The target is an ArsR-type helix-turn-helix protein, from a family best known for regulating transcription. Its site is largely helical, combining nonpolar and charged side chains, and extends into the C-terminal tail. The binder is an antibody Fv.

Target sequence: MKTNELQMKIDLSKVDLVTDCLKVLSNPDRLKILCVLVEDELNVQQIEIRTNVSQPTLSQQLTVLRKNKLVSTRREGKQIFYELRDIRVLKIMQTLYDLYCRS

Starting design: VH: QVQLRESGPGLVKPSQTLSLTCTVSGDSVNADFVEWNWIRQRPGRGLEWIGYISWNGIIEYNPSLRSRIAISLETAKNQLSLRLSSVSAADTAIYYCARMPAPGFSRLQELIGTFWGQGTLVTVSS VL: DIQMTQSPSSLSASVGDRVTITCRASHNVDKYLNWYQQKPGKAPKLLIYAASKLQSGVPSRFSGSGSRTDFTLTISSLQPEDFAAYYCQQIGSKVITFGQGTRLEIK

Modelled complex:
């Protein structure tokens, strides 16, 4: 049962981990990329089309996401496909949708 | 396989409170990304949404019924509940509970699915 | 509230016909529109979600199109089991609404 009385149990030793995640999410281009990758596993051209984030910015932001392990890659022939790997990020993004995007 | 089943009295007297329970099997009522809905269908009428309670604690009600609705989860029994107060003949309907994915990302439909109970008829009559 | 208006309210058709049902939202609901089929005595069954995506297990003769305010459900070649009621549902608003329904009957 969910209630209006929420007690947060915060382990302060985890603050840097949380901050690192939030820093990755706070960029508009990276957030757009994550939104499209929630829906599908996509190659670079498909991501560019759906997000309208053009090169070289797109490659730079994908590198940030991959190095921070929010996305993973799979090779299929000559193409590299990206997918969202972090369920915690998905929960954050759905919560942000519920709070800001649904009227 | 997720299954939902409504239960409650089939007959309720006017001015009383209609109380229904939806028992969920095959998954937890605390499952992530789920909205738990109540929907009804009055005789000869279409579908009417009553309200939902979501996985992250958000509750929304149909504004036309809001003053009379209470929706809650009972985690220990894995149940969704509906209370509708001050009923009249206009509240005679088949009542459904339904599990639906939270909106925003259409892929959630593939992961969560949509499941309806069989429906239960509630008649409001003296 | 976002009002969902279906057209037509009732439709007669023959097996093999192409059938279209429309749904108009009073406000922009983006792609957040579902289509359901309901047979007598049964709970509704999801056919289409996100305006155009076919639910698993639904025959490919069903398709959806549209966005924002104007949506269409199409049955490309009507089968005997398709005679039912059809409802659109918007989930773009926190207040969920259904269209009034379309009854599809055998001619």
């Amino acid at each position: 049962m969910k209630t209006n009385e929420l007690q947060m149990k915060i382990d302060l030793s985890k603050v840097d981990l949380v901050t690192d995640c939030l820093k990755v999410l706070s960029n508009p281009d990276r957030l757009k990329i994550l939104c499209v990758l929630v829906e599908d596993e996509l190659n670079v051209q498909q991501i560019e089309i759906r997000t309208n984030v053009s090169q070289p910015t797109l490659s730079q932001q994908l590198t940030v996401l991959r190095k921070n392990k929010l996305v993973s890659t799979r090779r299929e022939g000559k193409q590299i496909f990206y997918e969202l790997r972090d369920i915690r990020v998905l929960k954050i993004m759905q919560t942000l949708y519920d709070l800001y995007c649904r009227s | 396989q997720v299954q939902l089943r409504e239960s409650g009295p089939g007959l309720v007297k006017p001015s009383q409170t209609l109380s229904l329970t939806c028992t969920v099997s095959g998954d937890s009522v605390n499952a992530d990304f789920v909205e738990w809905n109540w929907i009804r269908q009055r005789p000869g009428r279409g579908l009417e949404w009553i309200g939902y309670i979501s996985w992250n604690g958000i509750i929304e009600y149909n504004p036309s019924l809001r003053s009379r609705i209470a929706i809650s989860l009972e985690t220990a029994k894995n149940q969704l509940s509906l209370r509708l107060s001050s009923v009249s003949a206009a509240d005679t309907a088949i009542y459904y509970c339904a599990r639906m994915p939270a909106p925003g990302f259409s892929r959630l439909q593939e992961l969560i699915g949509t499941f309806w109970g069989q429906g239960t008829l509630v008649t409001v009559s003296s | 509230d976002i009002q969902m208006t279906q057209s037509p309210s009732s439709l007669s058709a023959s097996v093999g016909d192409r059938v279209t049902i429309t749904c108009r939202a009073s406000h922009n609901v983006d792609k957040y529109l579902n289509w359901y089929q309901q047979k007598p005595g049964k709970a509704p069954k999801l056919l289409i979600y996100a305006a155009s995506k076919l639910q698993s297990g639904v025959p490919s003769r069903f398709s959806g199109s549209g966005s924002r305010t104007d949506f269409t459900l199409t049955i490309s070649s009507l089968q005997p089991e398709d005679f039912a009621a059809y409802y659109c549902q918007q989930i773009g608003s926190k207040v969920i609404t259904f269209g009034q329904g379309t009854r599809l009957e055998i001619k």

All structures and binding effects described here are computed, and none has been measured. Numbering runs sequentially along each chain rather than following an antibody scheme. Binder residues are labelled heavy or light, and all others belong to the target.

In the starting model, heavy CDR3 lies against Val38, Glu39, Leu90, Met93, Gln94 and Tyr97. Heavy CDR1 and CDR2 meet Lys91 and Asp98, and both chains reach Arg102. This is the initial working design, and each mutant is compared with the working design of the moment.

Heavy Phe33 to Asn with heavy Arg107 to Trp is predicted to be highly unfavorable. In CDR1, heavy Phe33 rests on Ile87, Leu90, Lys91 and Gln94, while in CDR3, heavy Arg107 lies against Glu39 and hydrogen-bonds to it through the backbone. The mutant cannot be placed reliably, so its contacts are unknown. Losing either a nonpolar ring or a positive charge beside an acid could be responsible.

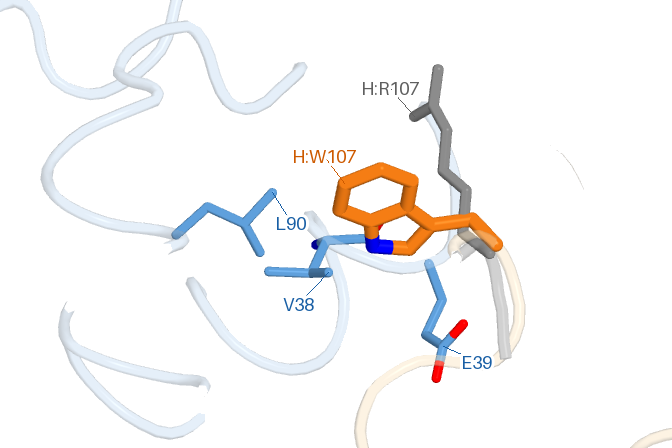
Heavy Arg107 to Trp, laid onto the earlier pose near Val38, Glu39 and Leu90, with the old side chain gray, the new one orange and target residues blue. Each close-up shows one of several predicted models, with close polar atoms joined by dashes; only those that persist from model to model count as bonds in the text.

The heavy Trp55 to Gln mutant shows essentially no change in predicted affinity. The CDR2 indole covers Lys91 and Gln94, whereas glutamine finds no lasting partner. The pose shifts, breaking the salt bridge from heavy Asp32 to Lys91, but heavy CDR3 gains contacts with Val38, Leu90 and Gln94 that may compensate. The working design keeps its tryptophan.

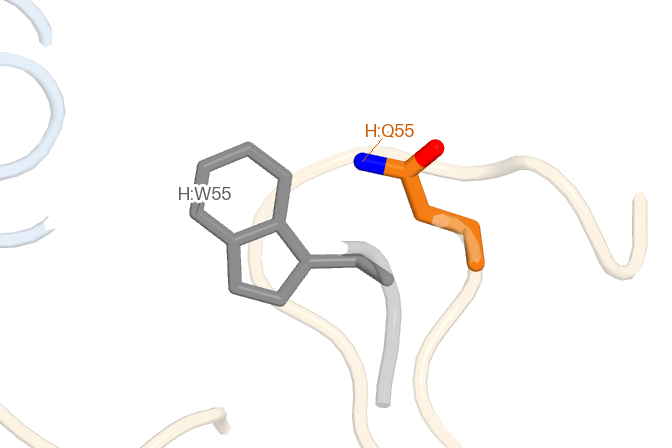
Heavy Trp55 to Gln, with the old binder laid onto the new pose and no target residue near enough to draw.

Swapping heavy Phe33 to Trp and heavy Tyr52 to Asp is expected to leave a much weaker binder. The larger ring reaches Lys91 and Gln94 but no longer Ile87 or Leu90. In CDR2, the short aspartate fails to replace tyrosine's hydrogen bond to Arg102, despite its complementary charge. The pose shifts, and heavy Glu35 loses its salt bridge to Arg102. With two regions disturbed, neither mutation can be singled out.

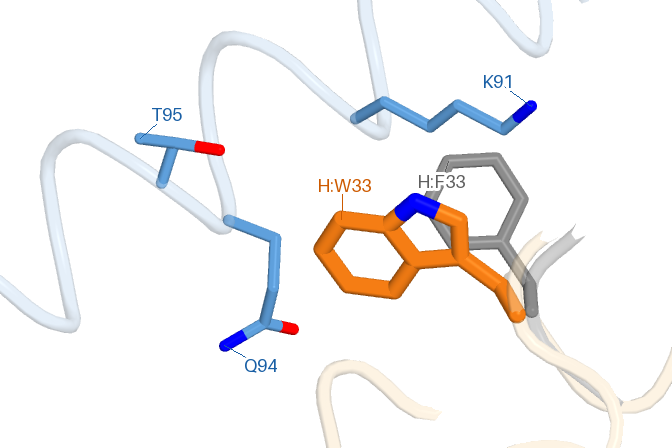
Heavy Phe33 to Trp near Lys91, Gln94 and Thr95, with the old binder laid onto the new pose.

Heavy Gly104 to Ala is favorable in the model. Glycine in this CDR3 position only grazes Glu39, Gln94 and Tyr97. Alanine sits against Tyr97 and makes a backbone hydrogen bond to Gln94, as heavy Pro103 gives one up. The methyl group probably fills a small gap and may also restrain the loop. This mutant becomes the working design.

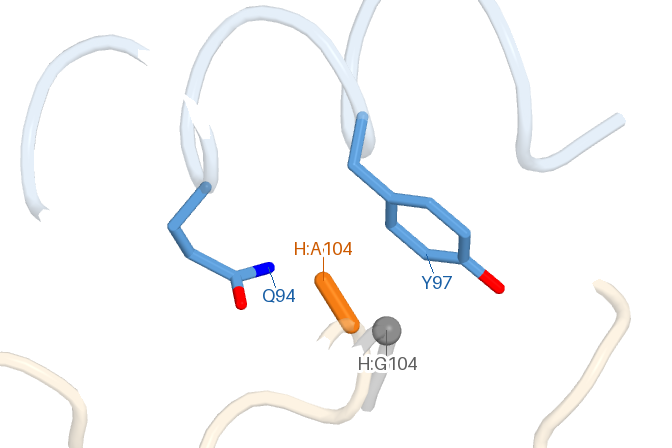
Heavy Gly104 to Ala beside Gln94 and Tyr97.

The heavy Asp32 to Glu mutant suffers a large loss in computed affinity. The longer CDR1 acid keeps the salt bridge to Lys91 but no longer packs against it. Nearby, heavy Phe33 leaves Ile87, heavy Trp55 leaves Lys91, and heavy Asn56 loses a hydrogen bond to Thr95. The cost seems to lie in how the neighbors settle in this particular design, since the charge pair survives.

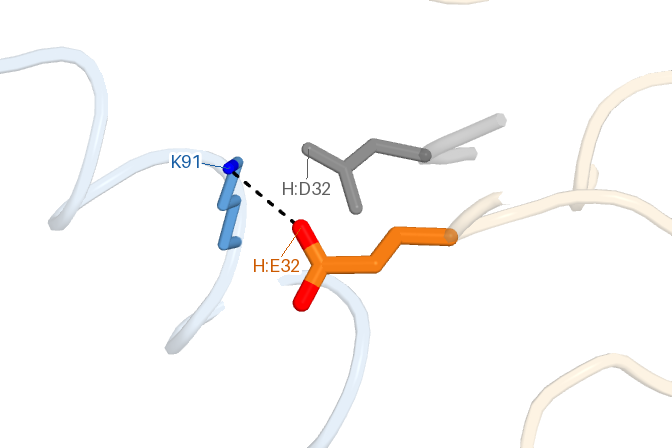
Heavy Asp32 to Glu beside Lys91.

Introducing heavy Tyr52 to Val and heavy Asn56 to Arg is predicted to weaken binding greatly. Valine cannot reach Arg102 as tyrosine does. In the same loop, asparagine hydrogen-bonds to Thr95 and Asp98; arginine keeps Thr95 and finds the Lys91 backbone, but misses Asp98. Heavy Ile58 also leaves Asp98. Either change may contribute, and placing a base near an acid evidently does not guarantee a salt bridge.

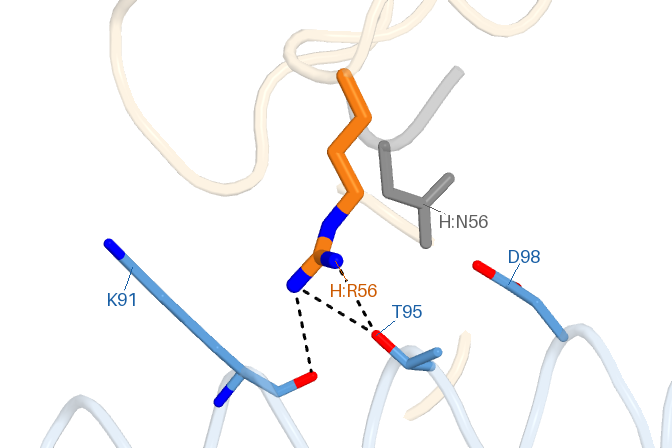
Heavy Asn56 to Arg among Lys91, Thr95 and Asp98.

Heavy Phe33 to Met with light Ile96 to Thr has no appreciable predicted effect. Methionine retains Leu90 and Lys91 while releasing Ile87 and Gln94, and heavy Leu108 picks up Leu90. Position 96 in light CDR3 only brushes Arg102 with either residue. A flexible nonpolar chain appears able to stand in for the ring, but neither mutation is kept.

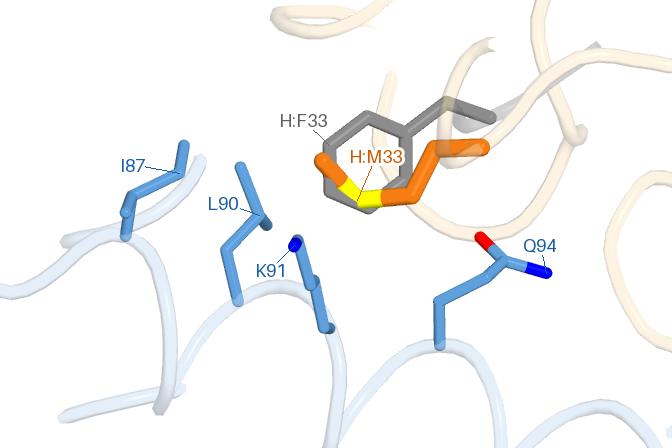
Heavy Phe33 to Met near Ile87, Leu90, Lys91 and Gln94.

The mutant combining heavy Arg107 to Lys with light Tyr32 to Arg shows a gain in predicted affinity. Lysine preserves the positive charge and the backbone hydrogen bond to Glu39. In light CDR1, arginine lies against Tyr97 as tyrosine did and adds a hydrogen bond to it. That bond is the visible difference, but this pair alone cannot assign the credit. Both mutations enter the working design.

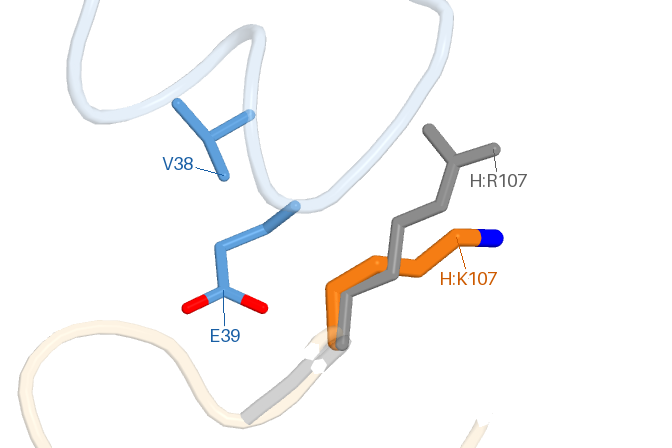
Heavy Arg107 to Lys near Val38 and Glu39.

Swapping light Ser93 to Asp should leave an equally good binder, according to the model. This CDR3 residue hydrogen-bonds to Arg102 through its backbone, which either amino acid can supply. The added carboxylate forms no salt bridge, and serine stays.

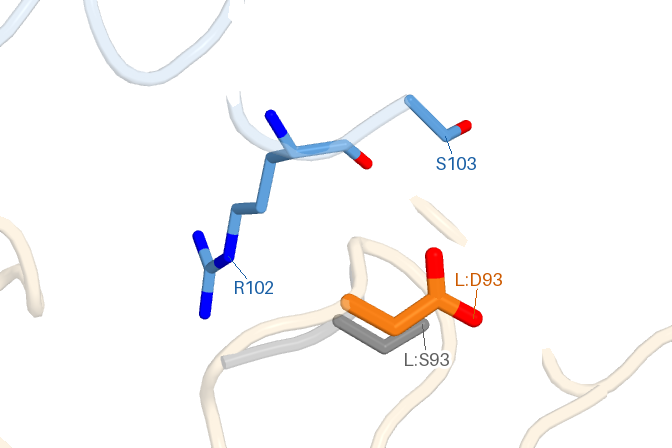
Light Ser93 to Asp beside Arg102 and Ser103.

Heavy Phe33 to Leu with heavy Ser106 to Phe is computed to be favorable. Leucine covers Leu90, Lys91 and Gln94, giving up only Ile87. In CDR3, phenylalanine loses serine's side-chain hydrogen bond to Glu39 but keeps the backbone one, and heavy Lys107 now rests against Glu39. A better fit around that acid is possible, though the contacts do not clearly explain the gain. The working design takes both mutations.

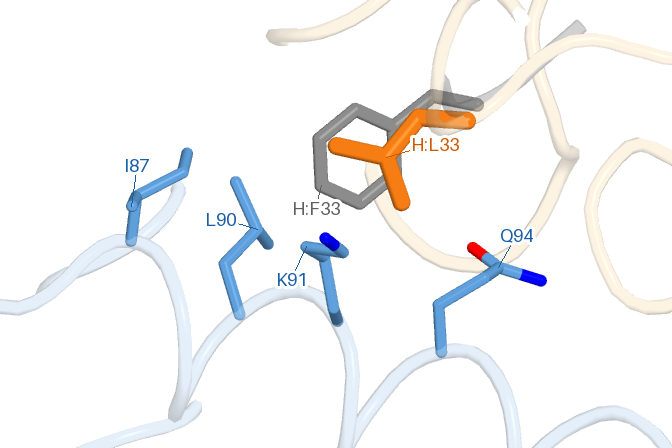
Heavy Phe33 to Leu near Ile87, Leu90, Lys91 and Gln94.

The heavy Phe105 to Lys mutant shows a steep fall in predicted affinity. The CDR3 ring lies among Cys35, Val38, Glu39, Leu90 and Met93, a mostly nonpolar patch. Lysine retains Val38 and Leu90 and forms a salt bridge with Glu83, while the neighboring bonds to Glu39 rearrange. The new charge pairing apparently cannot repay the loss of a broad hydrophobic contact. The working design is unchanged.

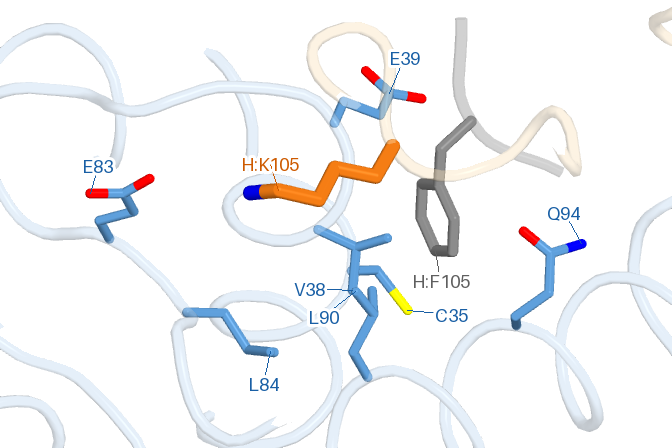
Heavy Phe105 to Lys among Cys35, Val38, Glu39, Glu83 and Leu90.

Introducing heavy Pro103 to Tyr and heavy Ala104 to Arg is expected to give a far weaker binder. Tyrosine keeps proline's contacts with Tyr97 and Arg102 and adds a hydrogen bond to Tyr97. Arginine gains a salt bridge to Glu39 but loses alanine's backbone bond to Gln94, and heavy Phe105 comes away from Cys35 and Glu39. Together, the two bulky residues probably crowd the loop and unseat its phenylalanine.

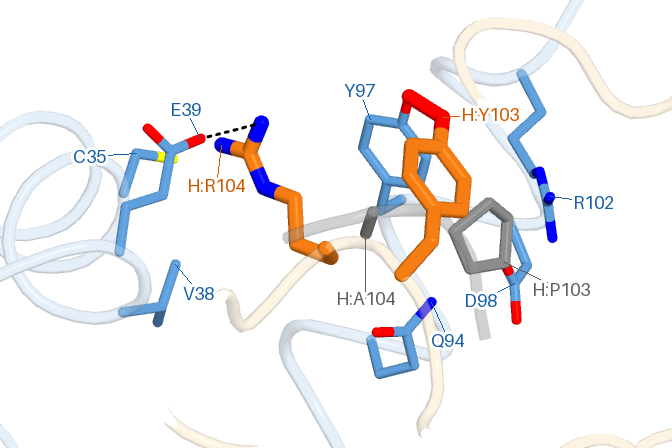
Heavy Pro103 to Tyr and heavy Ala104 to Arg near Glu39, Gln94, Tyr97 and Arg102.

Light Arg32 to Tyr, a reversion, is neutral in the prediction. The hydrogen bond to Tyr97 disappears, while the packing remains. That bond therefore seems to be worth little, which points to heavy Lys107 as the likelier source of the earlier gain, although the design has changed since then. Arginine is retained.

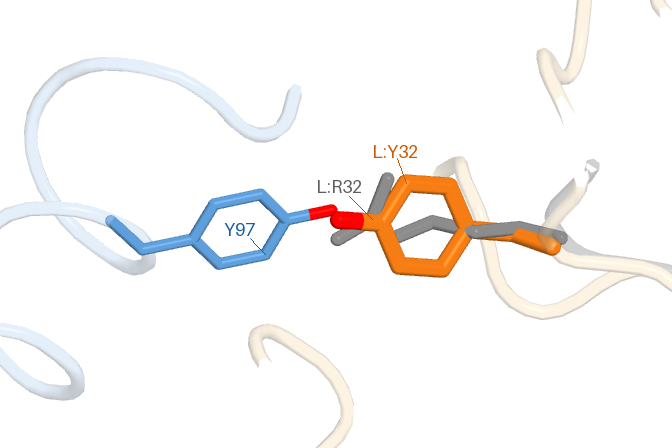
Light Arg32 to Tyr beside Tyr97.

The mutant pairing heavy Asp32 to Glu with heavy Tyr52 to Phe has about the same computed affinity as the working design. Here glutamate keeps both the salt bridge and the packing with Lys91, so its earlier penalty appears to depend on context. Phenylalanine loses the hydrogen bond to Arg102 and scarcely meets that residue, suggesting that the hydroxyl is dispensable. Neither mutation is adopted.

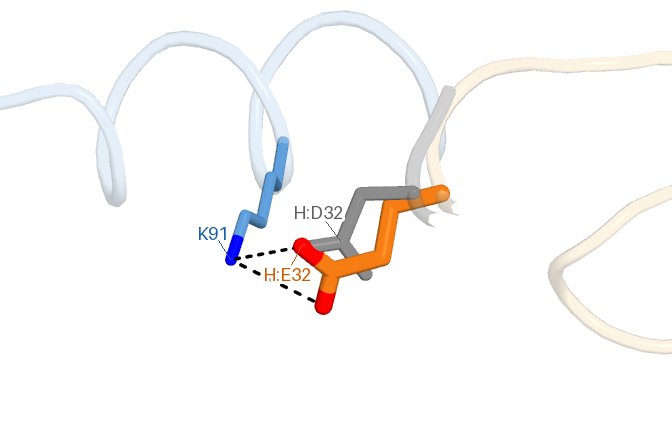
Heavy Asp32 to Glu next to Lys91.

Swapping heavy Pro103 to Ser is predicted to leave binding about as strong. Proline's contacts with Tyr97 and Arg102 give way to a hydrogen bond to Arg102, plausibly an even exchange. Proline remains.

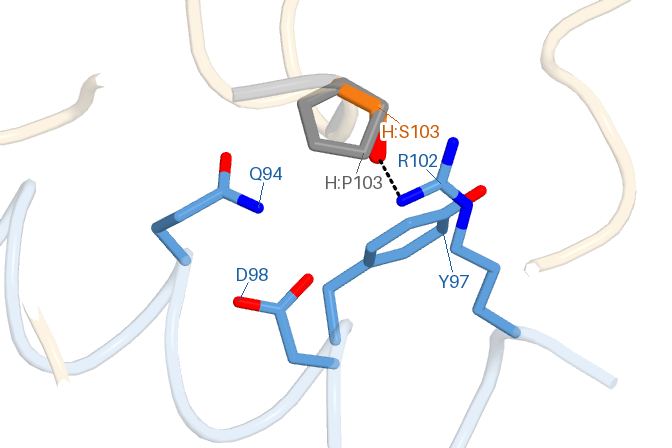
Heavy Pro103 to Ser near Gln94, Tyr97, Asp98 and Arg102.

The best design overall carries heavy Phe33 to Leu, Gly104 to Ala, Ser106 to Phe and Arg107 to Lys, together with light Tyr32 to Arg. It is predicted to bind far better than the starting design, and its interface is modelled with confidence.

Final design: VH: QVQLRESGPGLVKPSQTLSLTCTVSGDSVNADLVEWNWIRQRPGRGLEWIGYISWNGIIEYNPSLRSRIAISLETAKNQLSLRLSSVSAADTAIYYCARMPAPAFFKLQELIGTFWGQGTLVTVSS VL: DIQMTQSPSSLSASVGDRVTITCRASHNVDKRLNWYQQKPGKAPKLLIYAASKLQSGVPSRFSGSGSRTDFTLTISSLQPEDFAAYYCQQIGSKVITFGQGTRLEIK

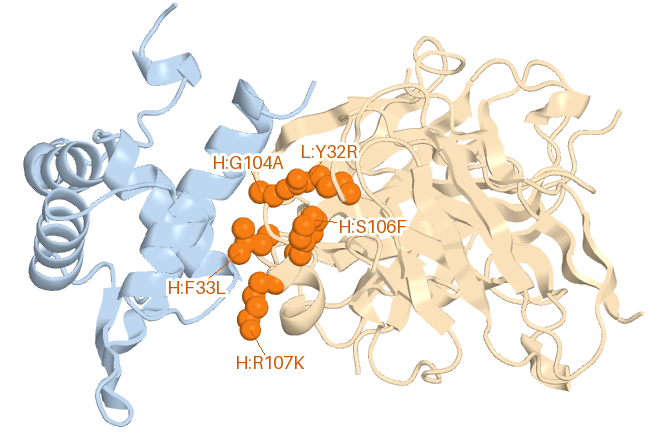
The whole final complex, with the target pale blue, the binder pale orange and side chains that differ from the start as orange spheres.

For this target, the predictions favor an interface centered on heavy CDR3. Phenylalanine at heavy 105 covers the patch around Cys35, Val38, Leu90 and Met93, and a small alanine at heavy 104 fits against Gln94 and Tyr97. The backbones of heavy 106 and 107 hold Glu39, with phenylalanine and lysine the preferred residues, though neither was tested alone. Heavy 33 suits a medium-sized nonpolar side chain, with an acid at heavy 32 facing Lys91.

Around Asp98 and Arg102, the predictions support keeping heavy Glu35, heavy Asn56 and an aromatic ring at heavy 52, although the evidence there is indirect. Heavy 55, light 32 and light 93 each tolerate a different side chain, and heavy 103 accepts serine. They argue against a charge at heavy 105, paired bulky residues at heavy 103 and 104, and new salt bridges that come at the expense of close packing.